Ranking nanobody variants against riboflavin synthase

The target is riboflavin synthase: MFTGIVQCSARVSSFEHKANISRLTVMPPDTSYLQRLTTGASIAINGVCLTVVSFDSESVSFDLINETLQRSNLAQLTLGSFVNFERAAKWGDEIGGHLLSGHIQTQGVVEQVSECENQYDIEVSIAPEWHKYVLEKGYIAVDGISLTVGKLTERGFWLHIIPETLRLTTLGGKPVASGVNLEIDAQTQAVVDTVERMLMNTKNV

The starting nanobody, numbered sequentially along its chain, is: QLQLVESGGGLVQAGGSMRLSCAASRNIRFFEVGWHRQAPGKQRELVAKIFFGYITYADSVKGRFTISRDNTKNTVYLQMNSLKVEDTAVYYCAALRGGQEEVYWGQGTQVTVSS

Predicted complex (target, then binder):
């Protein structure tokens, strides 16, 4: 379980592709991010829940199946790429964002970046079938970052990015046309799907 | 696409003060901007960096140097007080976006502290 409060940006130090599995290795900016890590622990990488297969004091490695690469922007990573890094929440931790599974439903595209005065805003597109789950002032996770949805647009939504998020995450360096992993707020999805099921039942009566 | 130009370096006596300026070619509000220095025969080292309210100093300059920014002029300053001979170096301005490895560097400005 994750909260979408990214802890740091980690650098890809190795990414080896084999027939059915790929091994990704990342280096956080200092060794403190890997303290008390165990094999089998979960870490969100750009919002994708991955299982630790090995680590040392400076780096951590994961095995990725082809489905994970096809469903996420992890397929686009190269040596030296930066990724958002969040270790799984412990029981009793504070929740600063919202609850996330680390299972990406879809990808979006960064369509616009607006840097006006003290505001850093981005517009992210999302395929039309997901629009009903994206509500103004609701939550969405973008590359594993818990964010409040701003104004909706015909193709997606605006996000207002605060300085702490720009400092800790890759979001401030994303150019227009970049792909981003999206996870829909599970509570919003459950409500929307339930209401739709109820409305379909009343129409059939 | 981002250009940084340092100024304000020169010769100063030990115990003196000097102010360096780093002028950017465009808005740097959302960049982490810092000063690094390289003395002859040594590796380049961080001196100070600033991003909004987040400021970091190297231990060797704490209490003597102050970093600040003027966003209306796209300029970052380094006020250097109580200068020591060991502060003699070429001072470089650097800027980067959060989480990116690509760093934009200026050309450097020489600071020489004489005894």

All structures and binding outcomes here are computed predictions, not measurements.

Problem: Y54F removes a hydroxyl from the binder's CDR2. The starting design, our baseline, has no reliable pose, so its contacts are unknown. Is predicted binding lower or higher after this mutation?

Solution: Lower. The mutant cannot be placed reliably either, so contacts do not explain the drop.

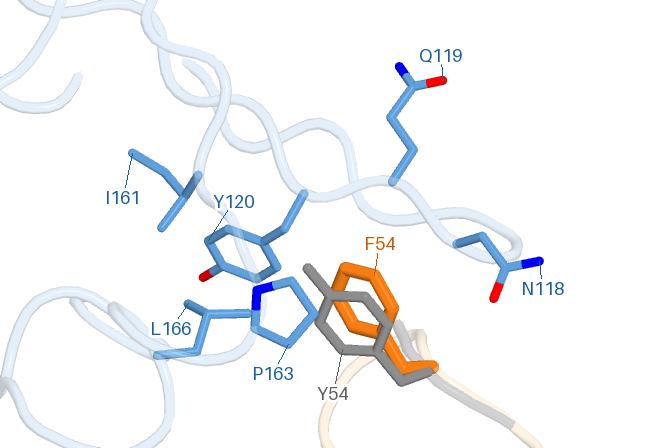
Y54F with the old binder laid onto the new pose, showing the old side chain in gray, the new in orange, and target residues including Y120, P163 and L166 in blue. The close-ups each come from a single predicted structure, whose polar contacts are dashed; the discussion ignores those that don't recur across predictions.

Problem: What are F30W in CDR1 and F52V and Y54T in CDR2 likely to do to binding?

Solution: They are predicted to diminish it. One ring grows and two disappear, but without a trustworthy pose the cause stays open.

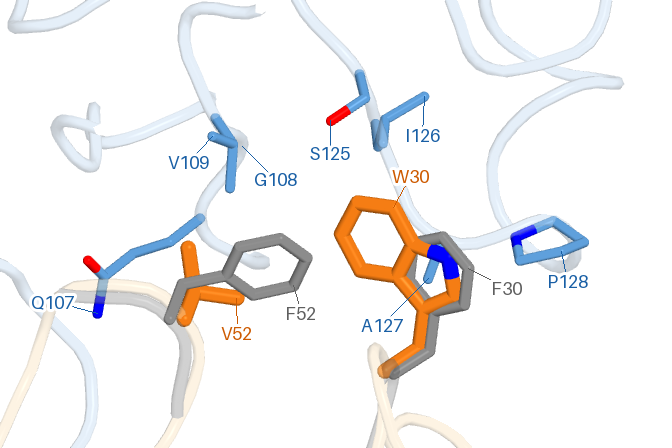
F30W and F52V near target Q107, V109 and I126, with the old binder laid onto the new pose.

Problem: R97I trades a positive charge in CDR3 for a branched hydrocarbon. Would the binder be expected to bind better or worse?

Solution: Worse, apparently. Its position on the target remains uncertain.

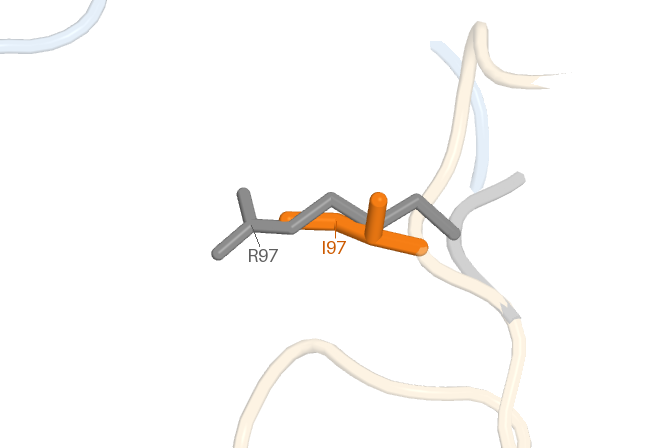
R97I, with the old binder laid onto the new pose and no target residue close enough to draw.

Problem: F51E replaces a CDR2 ring with an acid. Is this likely to reinforce the interaction?

Solution: No, the prediction is that it undermines it. There is again no dependable interface to inspect.

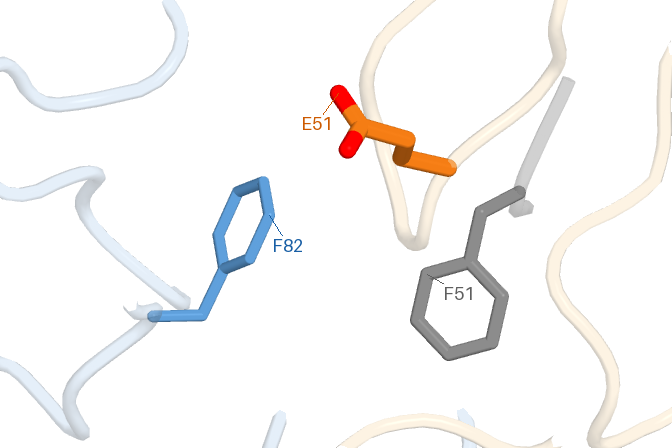
F51E near target F82, with the old binder laid onto the new pose.

Problem: Is computed binding lower or higher after R29H and F30Y in CDR1, together with Y54E?

Solution: Lower. The pose is unresolved, and the three effects cannot be separated.

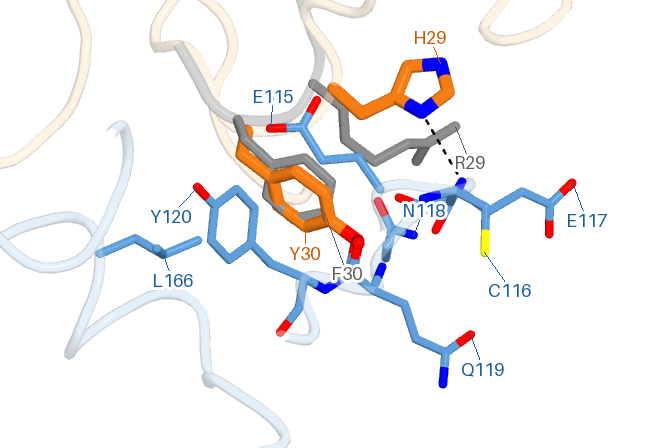
F30Y and R29H beside target E115 through Y120 and L166.

Problem: R29M, F52L and Y54N remove a charge and two rings. What are they likely to do to binding?

Solution: Diminish it, by prediction, with no credible pose to show why.

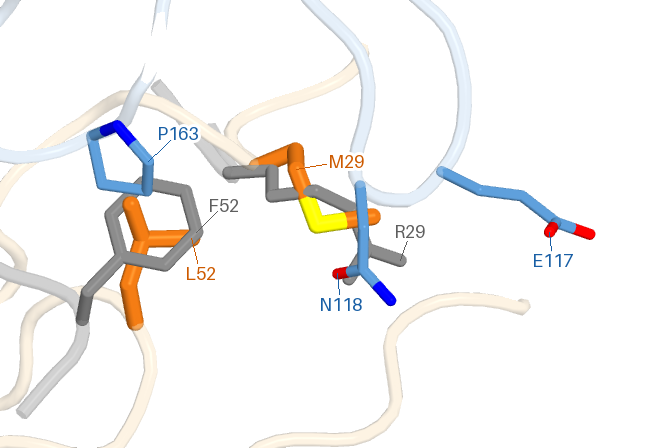
R29M and F52L with target E117, N118 and P163.

Problem: R29K keeps a charge, Y54S shrinks a side chain, and G99M adds one to CDR3. Would predicted binding be better or worse?

Solution: Worse. Placement is still doubtful, and the starting design remains the baseline.

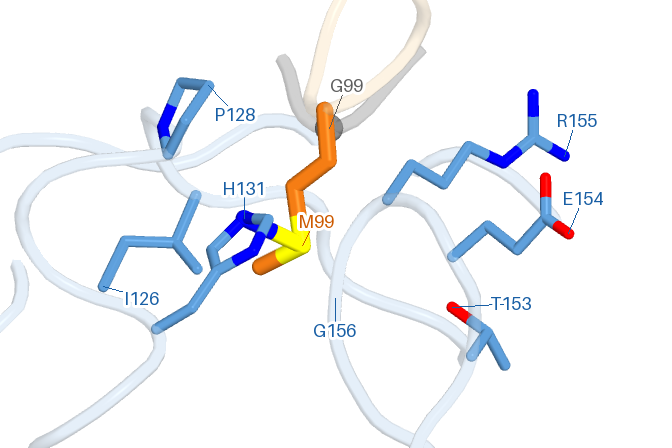
G99M near target H131, E154 and R155, with the old binder laid onto the new pose.

Problem: Q100A trims a CDR3 glutamine, whose contacts are unknown, to a methyl group. Is the interaction likely to be reinforced?

Solution: Yes, the modelled interaction is stronger, and this mutant becomes the baseline. It has a credible pose, in which binder A100 only grazes target F82 and G173. Since alanine adds so little contact, the gain may come from removing a side chain that fits poorly.

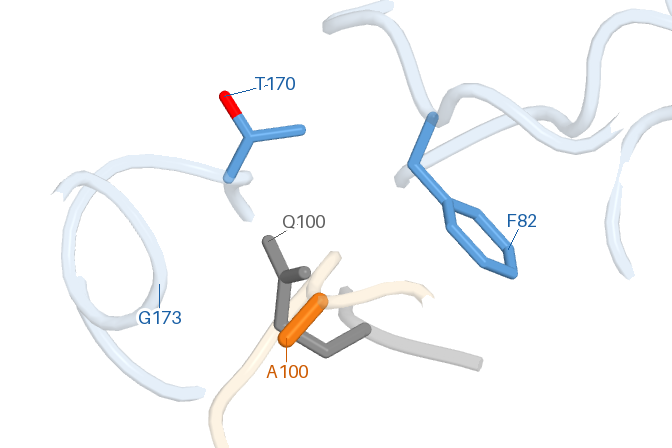
Q100A with target F82, T170 and G173.

Problem: Binder R29 rests against target E117 and hydrogen-bonds to its backbone and to N118. Binder Y54 hydrogen-bonds to target E164 and lies against E164 and R167, while binder G98 shares a backbone hydrogen bond with target G173. Is predicted binding lower or higher after R29N, Y54D and G98P?

Solution: Higher, and all three mutations enter the baseline. Binder N29 keeps only the bond to the E117 backbone. Binder D54 forms a salt bridge with target R167 but sits near the like charge of E164. Binder P98 exchanges the backbone bond for packing against target L166 and R167. Elsewhere, binder R26 pairs with target E115, and binder E101 meets target F82. Proline may stiffen the loop while adding nonpolar contact, but no single mutation can take the credit.

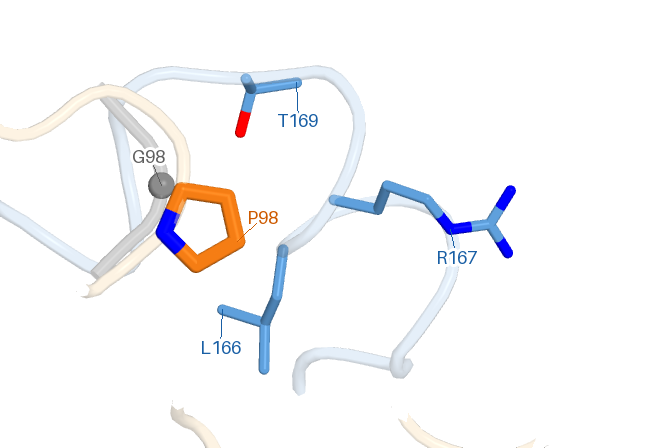
G98P with target L166, R167 and T169.

Problem: Binder F30 nestles among target E115, N118, Q119, Y120 and L166. Binder P98 touches target L166 and R167, and binder E101 lies along target G80, S81 and F82. What are F30K, P98R and E101H likely to do to binding?

Solution: They are predicted to diminish it greatly, and the pose is no longer reliable. Putting long, charged side chains at two nonpolar packing positions is a plausible cause, though E101H may contribute.

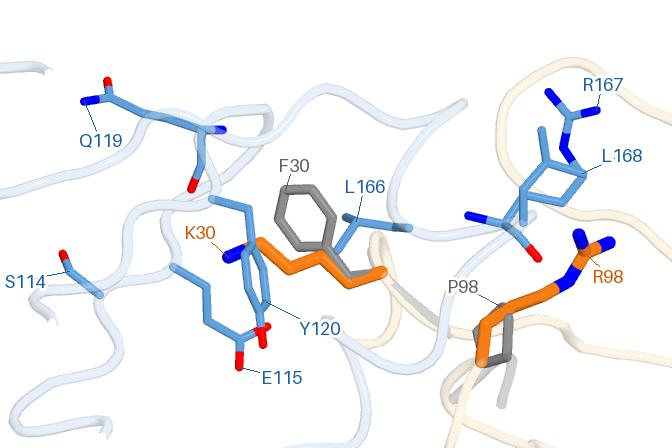
F30K and P98R laid onto the earlier pose, near target E115, Y120, L166 and R167.

Problem: Binder A100 just brushes target F82 and G173. Would the binder be expected to bind better or worse after A100L?

Solution: Worse. Leucine packs against both residues, and binder N27, R97 and G99 gain hydrogen bonds to target E115, G172 and S9 respectively, while binder E101 loses target G80. These mostly added contacts do not explain the decline.

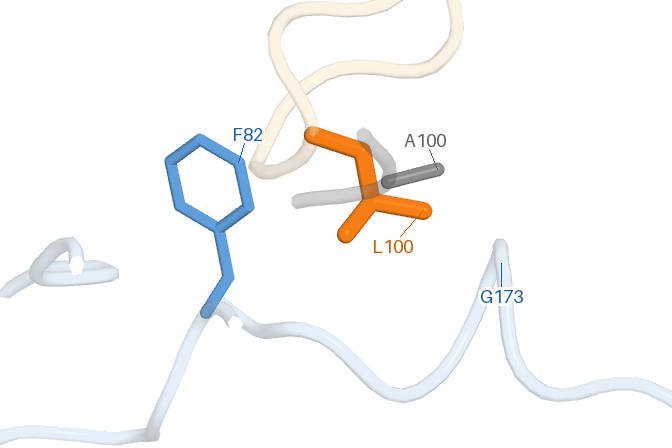
A100L with target F82 and G173.

Problem: Binder F52 touches target P163, and binder E101 touches target G80 through F82. Binder R97 forms a salt bridge with target E115 and rests on G172 and G173. Are F52I, R97Y and E101Y likely to reinforce the interaction?

Solution: No, they are expected to undermine it. Binder I52 still reaches target P163. Binder Y97 keeps both glycine contacts, adds target Y120 and hydrogen-bonds to E115, while binder Y101 retains only target F82. Binder G99 gains a backbone bond to target S9. Losing the salt bridge and some packing may outweigh these additions.

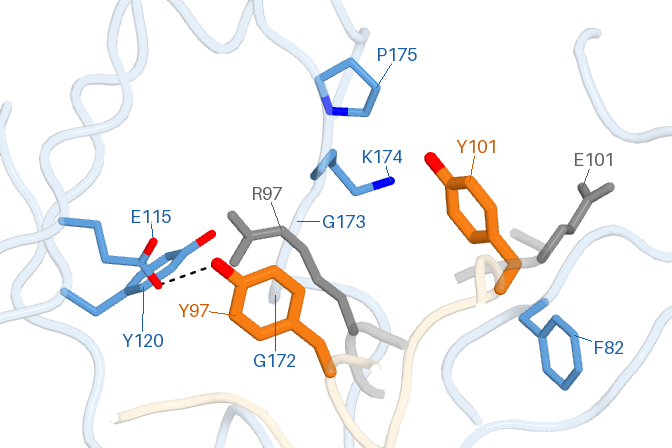
R97Y and E101Y with target F82, E115, Y120, G172 and G173.

Problem: Binder N29 hydrogen-bonds to the backbone of target E117. Is computed binding lower or higher after N29H?

Solution: Lower. Histidine keeps that bond, adds one to target N118 and leans on both residues, so the contacts offer no clear reason.

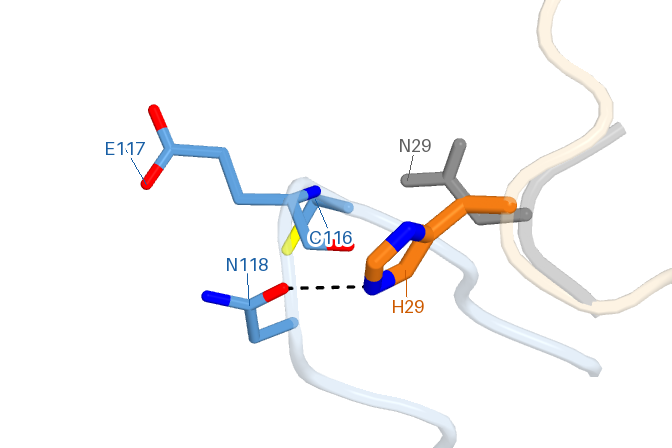
N29H with target C116, E117 and N118.

Problem: Binder D54 makes a salt bridge with target R167, close to target E164. What is D54Y, a return to the starting residue, likely to do to binding?

Solution: It is predicted to enhance it greatly, and the mutant becomes the baseline. Tyrosine hydrogen-bonds to target E164 and packs against E164 and R167. Binder N29 gains a bond to target N118, while binder R26 loses its salt bridge with target E115. A neutral ring with a hydroxyl probably suits both charged neighbors, whereas aspartate attracts one and repels the other. The earlier triple mutant thus seems to improve despite Y54D.

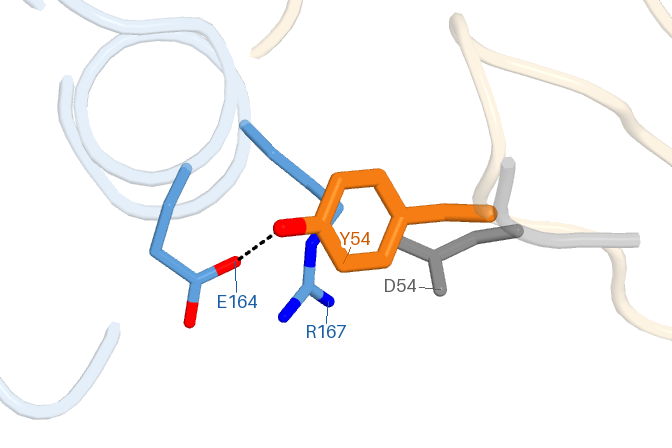
D54Y with target E164 and R167.

Problem: Binder F30 sits in the target patch around Y120, binder F51 covers target P163, L166 and R167, and binder Y54 engages target E164 and R167. Would predicted binding be better or worse after F30Y, F51V and Y54H?

Solution: Far worse, and the pose changes. Binder Y30 stays by target Y120 and hydrogen-bonds to E115, but binder V51 moves to target F82, and binder H54 to a patch including target S9, R11 and P28. CDR2 may have lost its hold on the target helix, though the individual effects are unknown.

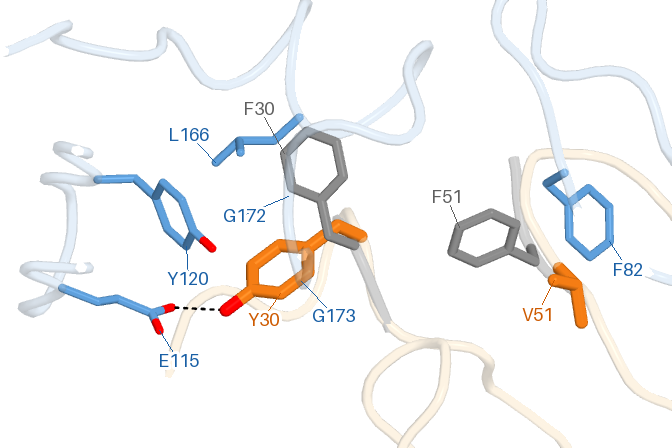
F30Y and F51V near target F82, E115, Y120 and L166, with the old binder laid onto the new pose.

Problem: Binder A100 has only glancing contact with target F82 and G173. Is A100M likely to reinforce the interaction?

Solution: No, the modelled interaction weakens. Methionine rests on target G173, but binder R97 loses target G172 and G173, and binder P98 loses target L166. The longer side chain may displace its neighbors.

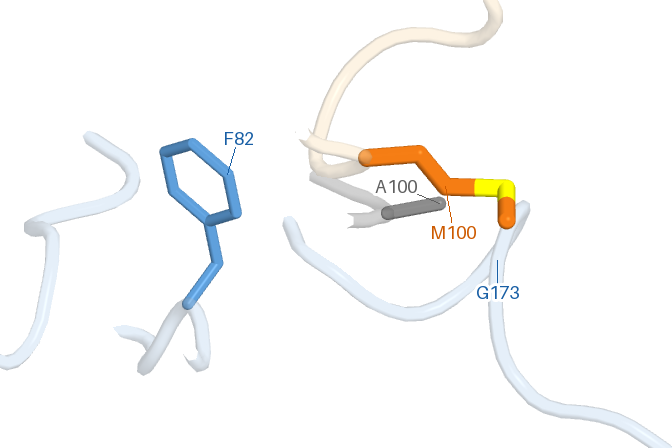
A100M with target F82 and G173.

Problem: A100I puts a branched side chain in place of the same lightly touching alanine. Is predicted binding lower or higher?

Solution: Lower. Isoleucine meets target G173, and binder R97 and P98 lose the same contacts as with methionine. Binder F52 gains target N118 and binder Y54 gains target P163, apparently without making up the difference. With glutamine and leucine also trailing alanine, small size seems to matter here.

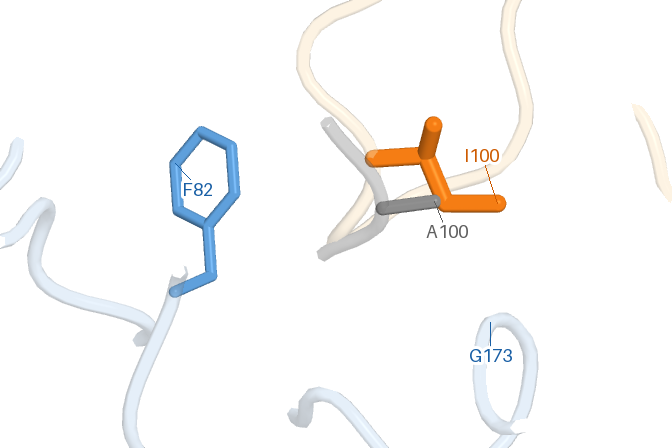
A100I with target F82 and G173.

Problem: Binder F51 lies against target P163, L166 and R167. What is F51Q likely to do to binding?

Solution: It is predicted to diminish it sharply, leaving no reliable pose. Proline, leucine and the hydrocarbon stem of arginine offer a nonpolar surface that probably suits a ring better than an amide. The F51E result points the same way.

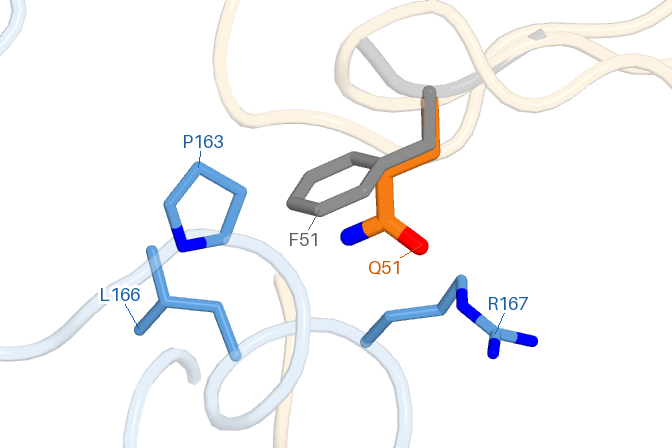
F51Q laid onto the earlier pose, with target P163, L166 and R167.

The best design overall carries R29N, G98P and Q100A, and its predicted binding is far better than that of the start: QLQLVESGGGLVQAGGSMRLSCAASRNINFFEVGWHRQAPGKQRELVAKIFFGYITYADSVKGRFTISRDNTKNTVYLQMNSLKVEDTAVYYCAALRPGAEEVYWGQGTQVTVSS

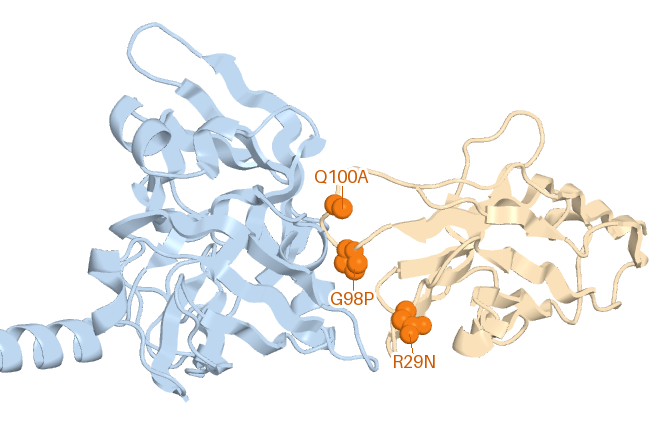
The final complex, with the target pale blue, the binder pale orange and side chains that differ from the start as orange spheres.

The predictions favor a binder that lays aromatic rings against the target's helix at P163 to R167 and the nearby stretch from E115 to Y120. On the helix, that means binder F51 and F52 for nonpolar packing, and Y54 for a ring that also hydrogen-bonds to target E164. Binder F30 spans both regions, and polar N29 bonds to target N118. In CDR3, the favored design pairs R97 with target E115, sets P98 against the helix, keeps A100 small and rests E101 along target G80 to F82.

Single mutations give the clearest support at binder positions 51, 54 and 100, whereas 30, 52, 98 and 101 change only in combinations. The predictions argue against a polar residue at 51, an acid at 54, histidine at 29, loss of the charge at 97 and bulk at 100, even where the substitution adds contacts.